# Minibinder replacements against a bacterial GxxExxY protein

Target, a bacterial GxxExxY protein: MSDLNVISGDIIKAAIEVHKELGPGLLESVYRKCLAKVLRDMGYEVDEEIYLPLTFRGSVVEENAYRIDLLVNKSVIVEVKSVGELKPLFSKQTGTYLKLMDLQLGLLINFNVSLLKDGIKRIVNNFEQ

Starting binder: MEEEYKMKFKELDERLAKLIRDYKEEMKNGKDREKIEAEFEKKLEKLNDEYVDLYIDYFTSQQ

Folding the sequences together gives this model.
């Protein structure tokens, strides 16, 4: 747990740096790419655009049904948005990805804000022990 | 200074663990599972917001 707190804290620090340099109003992909770069410069392993299948009634009905924006150190999911308002659905989608990947912690970050802290949501799954 | 934040994060982790344990016990023995779920989600969201605030406070204090 403390390792995930360190990793997620560094992700937030990196996101603040990206937001400070670029400001709001850019495409989602710009923020994702810059965030991945800053995290890699910090020494983290970052996987981008991980696709997950949709399984329904025991069958895969879509191979590339979901796309996770970033996975940091194989342990923390980061979903990047550049939207006028975060919707509750985005948090639920992130929670679904955590369950599918059997991971505990995710961050949902909307860069289209004046102060980045207002764009950050923390999401947890199976937070035990 | 850094130890102060380490203790604050530990306190949040302990509150999260307790929140989850309490939720699991209520779901085993409780009536009105929808009410139990809704209250858990509300408390969890508030606690997650406290984590984000603490992360930011910590990093701004390092600058």

Every structure and change in binding described here is predicted, not measured.

## L to F at position 16, L to A at position 44

Binder L16 grazes target R122, and binder L44 rests on target V124. What follows when one grows and the other shrinks?

Computed binding drops sharply. F16 reaches V124, but A44 has no lasting contact, suggesting that the ring cannot substitute for the lost leucine.

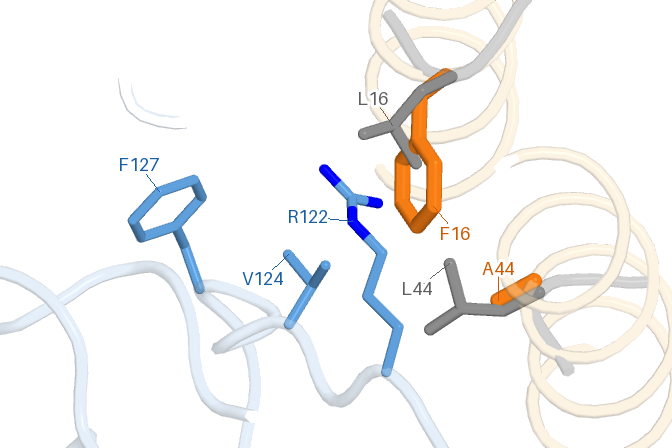
Replacements F16 and A44 near R122, V124 and F127, with old side chains gray, new ones orange and target residues blue. Dashes in these pictures mark polar contacts in a single prediction; the text goes by what most predictions agree on, which may be fewer bonds.

## N to G at position 48, Y to T at position 51

Both binder residues lie against target R122, and N48 hydrogen-bonds to its backbone and side chain. How do smaller residues fare?

The mutant comes out far behind in the prediction. It has no reliable placement, plausibly because glycine lacks the amide that held R122.

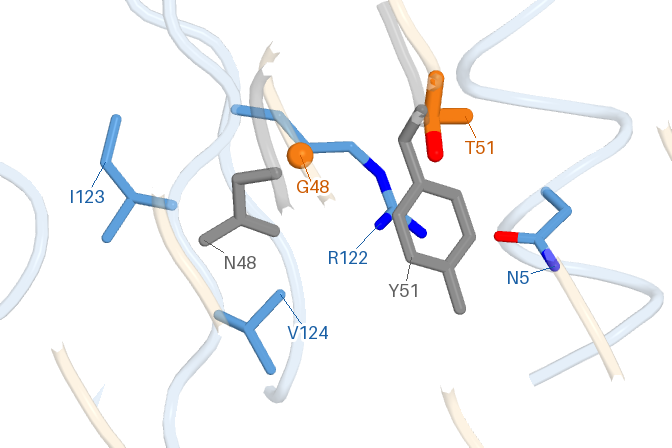
Replacements G48 and T51 near target N5, R122, I123 and V124.

## K to R at position 28, V to I at position 52

Binder K28 has no stable contact, while V52 touches target I120. Do two conservative replacements matter?

Predicted affinity is higher, and both enter the running best. I52 spans target I120, K121 and R122, although binder D49 loses its salt bridge to K121 and binder Y55 its hydrogen bond to target S8. R28 stays unengaged, so isoleucine's extra carbon is the likelier cause.

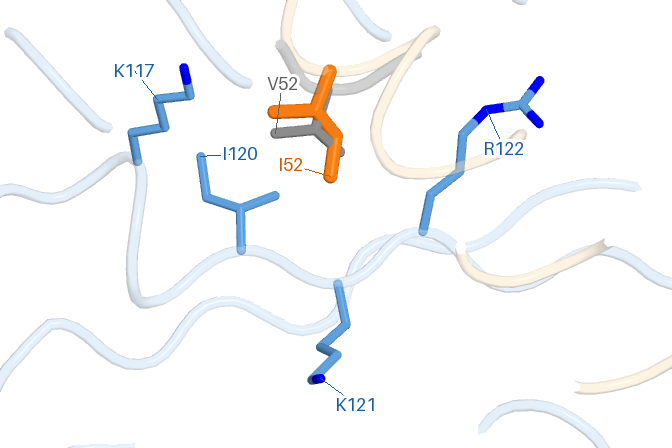
Replacement I52 near target K117, I120, K121 and R122.

## L to D at position 16, Y to N at position 55

Binder L16 now meets target V124. Binder Y55 covers target N5, S8, G9 and I12, hydrogen-bonding to N5 and R122. What do small polar residues do here?

By the model, this mutant is much less likely to bind. No dependable arrangement emerges, perhaps because both sites lose nonpolar surface.

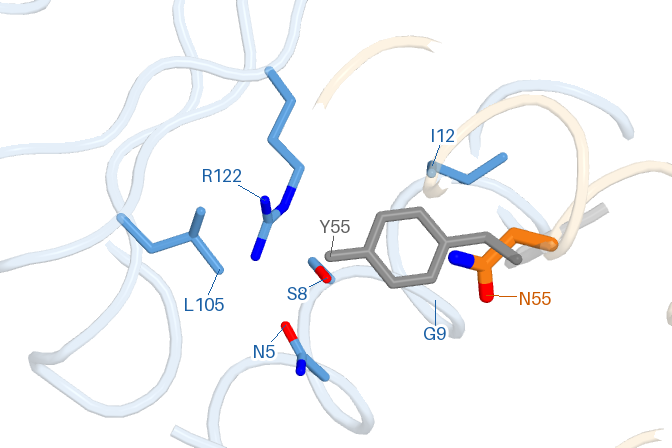
Replacement N55 near target N5, S8, G9 and I12.

## I to F at position 56

Binder I56 leans on target K117. What does an aromatic ring change?

Computed binding goes up, and F56 joins the running best. It keeps K117 and adds target I12, I16 and I120, probably filling a hydrophobic patch beyond isoleucine's reach. The salt bridge to target K121 also passes from binder E45 to D49.

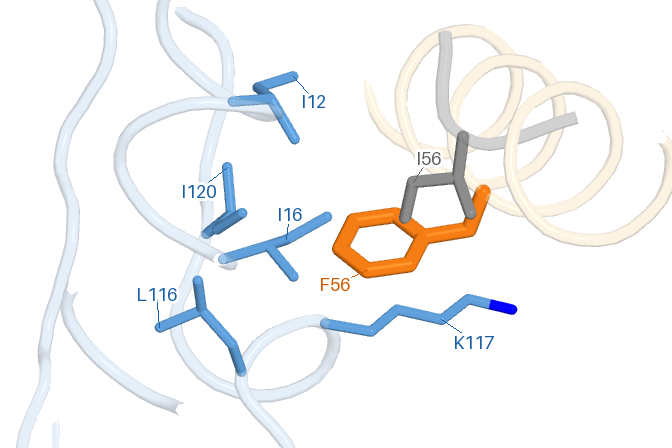
Replacement F56 near target I12, I16, L116, K117 and I120.

## L to W at position 16, N to R at position 48

Binder L16 skims target R122 and V124, while binder N48 hydrogen-bonds to R122. How is added bulk received?

Predicted affinity is far lower. W16 contacts V124, and R48 keeps the bond to R122's backbone but loses the one to its side chain. Crowding or adjacent positive charges may be responsible.

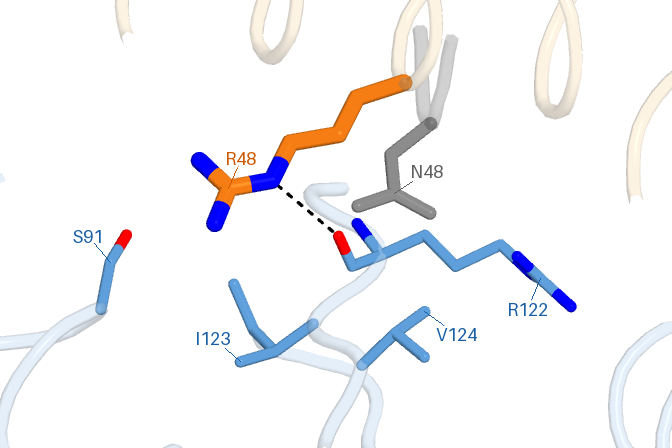
Replacement R48 near target S91, R122, I123 and V124.

## N to Y at position 48, D to Q at position 49

Binder N48 holds target R122, and binder D49 pairs with target K121. What happens when these neighbors change together?

The pair is predicted to weaken binding greatly. Y48 lies along target R122, I123 and V124 and bonds to V124's backbone, while Q49 only brushes target K117. These contacts apparently cannot repay the lost R122 hydrogen bonds and salt bridge.

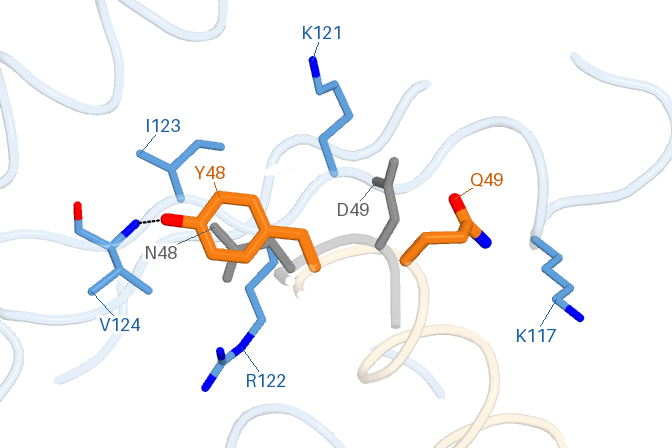
Replacements Y48 and Q49 near target K117, K121, R122 and V124.

## L to M at position 44, N to Y at position 48

Binder L44 sits on target V124, near binder N48's bonds to target R122. How does tyrosine fare with a flexible methionine alongside?

Computed binding falls steeply, and the model cannot place the binder with confidence. Loss of the N48 amide is a recurring suspect, though methionine's share is unknown.

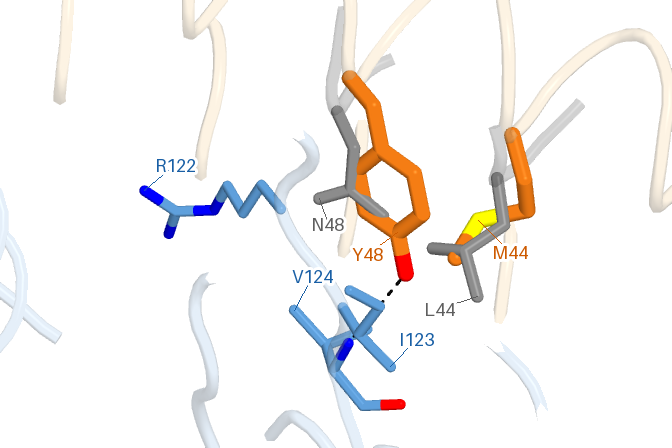
Replacements M44 and Y48 near target R122, I123 and V124.

## F to V at position 9, I to L at position 20

Binder F9 touches target M1, and binder I20 currently lacks a steady partner. What comes of exchanging one hydrophobic residue for another at each?

The prediction puts this mutant far behind. V9 meets target N5 and L20 meets target N126, while binder F59 loses target I12 and I16 and binder D49 loses its salt bridge. The binder may have shifted in its seat.

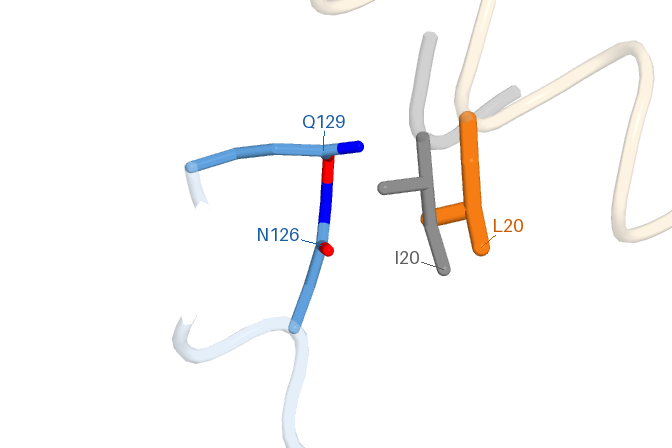
Replacement L20 near target N126 and Q129.

## I to D at position 52, F to T at position 59

Binder I52 contacts target I120 and R122, and binder F59 covers target G9, I12, K13 and I16. How does this surface take to polar partners?

Modelled binding becomes far less likely, with no trustworthy pose. Burying a charge against I120 and uncovering the target's helix could both be costly.

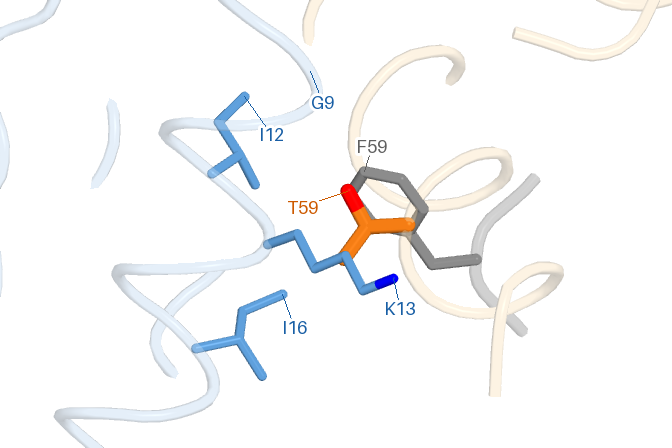
Replacement T59 near target G9, I12, K13 and I16.

## L to K at position 16, Y to V at position 51

Binder L16 lightly touches target R122 and V124, and binder Y51 rests against R122. What do lysine and valine bring?

They bring much lower predicted affinity and an uncertain placement. Lysine may be repelled by R122, while valine offers that arginine less surface than a ring does.

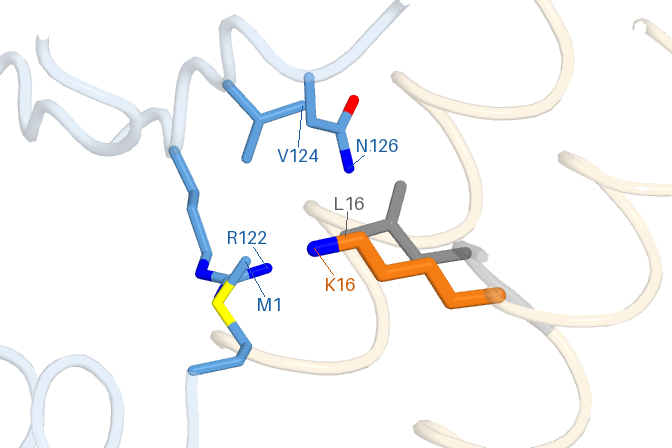
Replacement K16 near target M1, R122, V124 and N126.

## F to D at position 9, L to A at position 44

Binder F9 and L44 contact target M1 and V124, respectively. What if both give up hydrophobic bulk?

Computed binding goes down a long way. D9 hydrogen-bonds to target N5, but A44 again leaves V124, and binder Y55 loses its bonds to target N5 and S8. The new polar contact seems a poor trade for the lost packing.

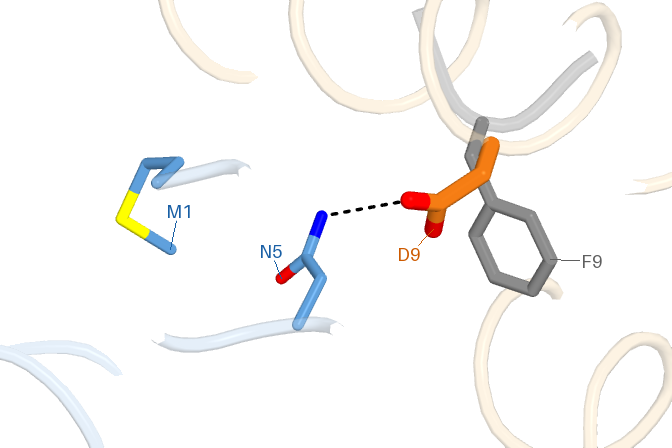
Replacement D9 near target M1 and N5.

## Y to T at position 51, D to S at position 53

Binder Y51 flanks target R122, and binder D53 forms a salt bridge with target K117. How do short hydroxyl side chains compare?

The mutant comes out behind in the prediction, though less drastically than the previous one. T51 still touches R122, but S53 scarcely reaches K117. Either the missing charge pair or the missing ring could explain it.

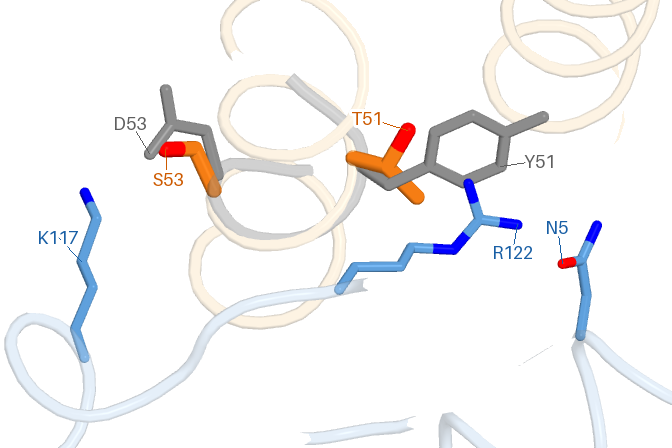
Replacements T51 and S53 near target N5, K117 and R122.

## I to T at position 52, Y to R at position 55

Binder I52 lies on target I120 and R122. Binder Y55 covers target G9 and I12 and bonds to target S8 and the backbone of N5. What does greater polarity do?

It is expected to weaken binding severely, and no convincing complex appears. Both sites probably favor larger nonpolar faces, though their effects cannot be separated here.

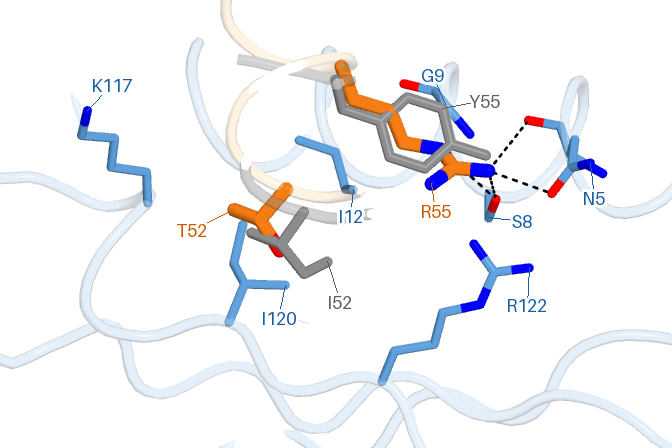
Replacements T52 and R55 near target N5, G9, I12, I120 and R122.

## K to N at position 24

Binder K24 hydrogen-bonds to the backbone of target F127. Does shortening it make a difference?

Predicted affinity is about the same, so the running best stands. N24 makes no lasting contact, suggesting that this bond to the target's terminal loop contributes little.

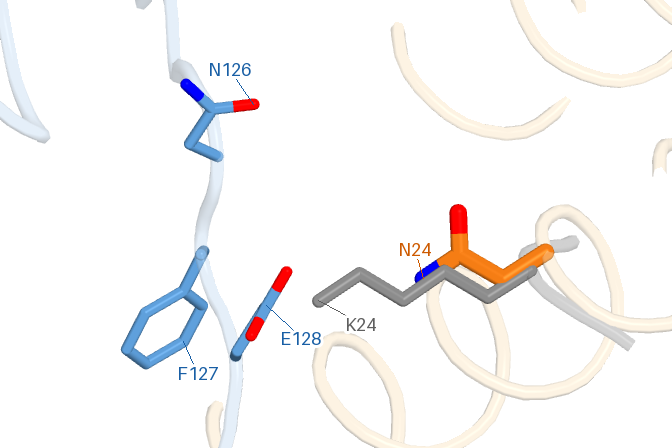
Replacement N24 near target N126, F127 and E128.

## A to H at position 17, K to Y at position 24

Binder A17 has no regular partner, and K24 reaches the backbone of target F127. What do two rings change?

Computed binding holds roughly level, and neither is kept. H17 touches target Q129, while Y24 meets target N126 and E128 and bonds to N126's backbone. These added contacts bring no evident benefit, perhaps because the loop is mobile.

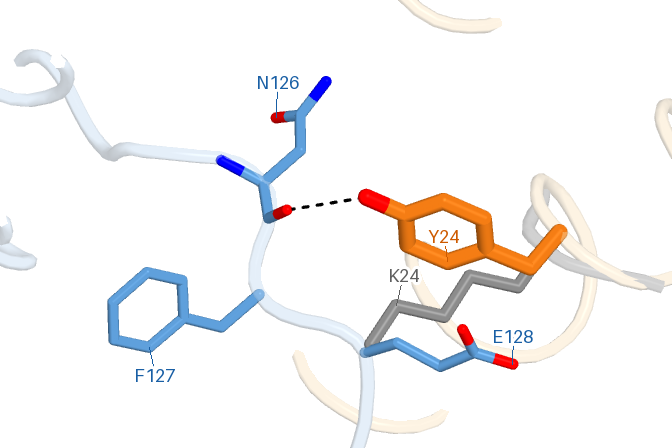
Replacement Y24 near target N126, F127 and E128.

## K to H at position 24, Y to W at position 55

Binder K24 bonds to target F127. Binder Y55 bonds to target N5 and S8 and covers G9 and I12. How do histidine and tryptophan compare?

This mutant comes out ahead in the prediction and becomes the running best. H24 rests on target F127 and E128, and W55 spreads over target M1, N5, G9 and I12. Binder E45 regains target K121. The broader ring may outweigh tyrosine's lost hydrogen bonds, but neither replacement is tested alone.

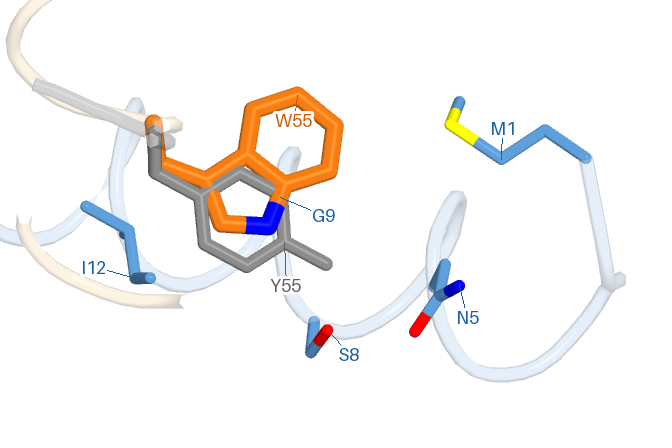
Replacement W55 near target M1, N5, S8, G9 and I12.

## D to W at position 49

Binder D49 forms a salt bridge with target K121. What happens when a large ring displaces the charge?

Predicted binding is essentially unchanged, and D49 stays. W49 settles against target K117, possibly offsetting the lost salt bridges from binder positions 45 and 49.

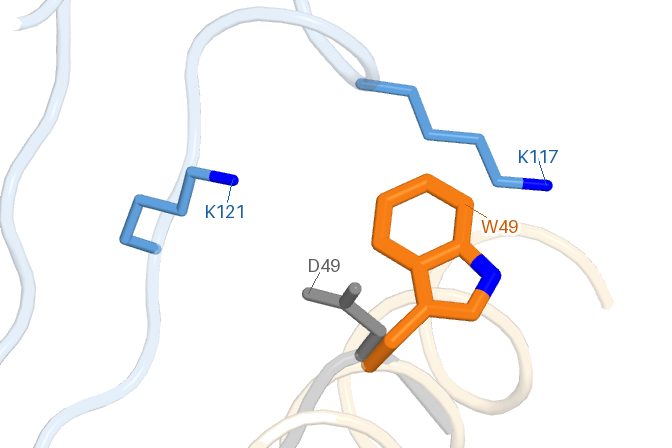
Replacement W49 near target K117 and K121.

## The resulting design

The overall best carries H24, R28, I52, W55 and F56, and its predicted affinity is far higher than the starting binder's.

Final binder: MEEEYKMKFKELDERLAKLIRDYHEEMRNGKDREKIEAEFEKKLEKLNDEYIDLWFDYFTSQQ

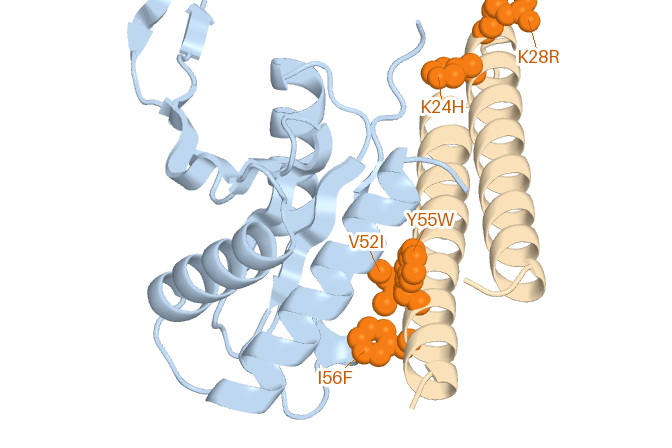
The final complex, with the target pale blue, the binder pale orange and changed side chains as orange spheres.

## What this target wants

The predictions favor substantial hydrophobic side chains on the binder's second helix: isoleucine at 52 against target I120, and aromatic rings at 55, 56 and 59 around target I12 and I16. They also favor keeping binder N48 for its hydrogen bonds to target R122, binder Y51 beside that arginine, and binder L16 and L44 against target V124.

Acidic binder residues at 45, 49 and 53 pair with target K121 and K117, although position 49 tolerates tryptophan. Binder position 24 is also permissive.

The predictions disfavor polar replacements at binder positions 52, 55 and 59, smaller residues at 9, 44 and 51, charge or bulk at 16, and losing N48. These cautions all come from paired replacements, so each position's share remains an inference.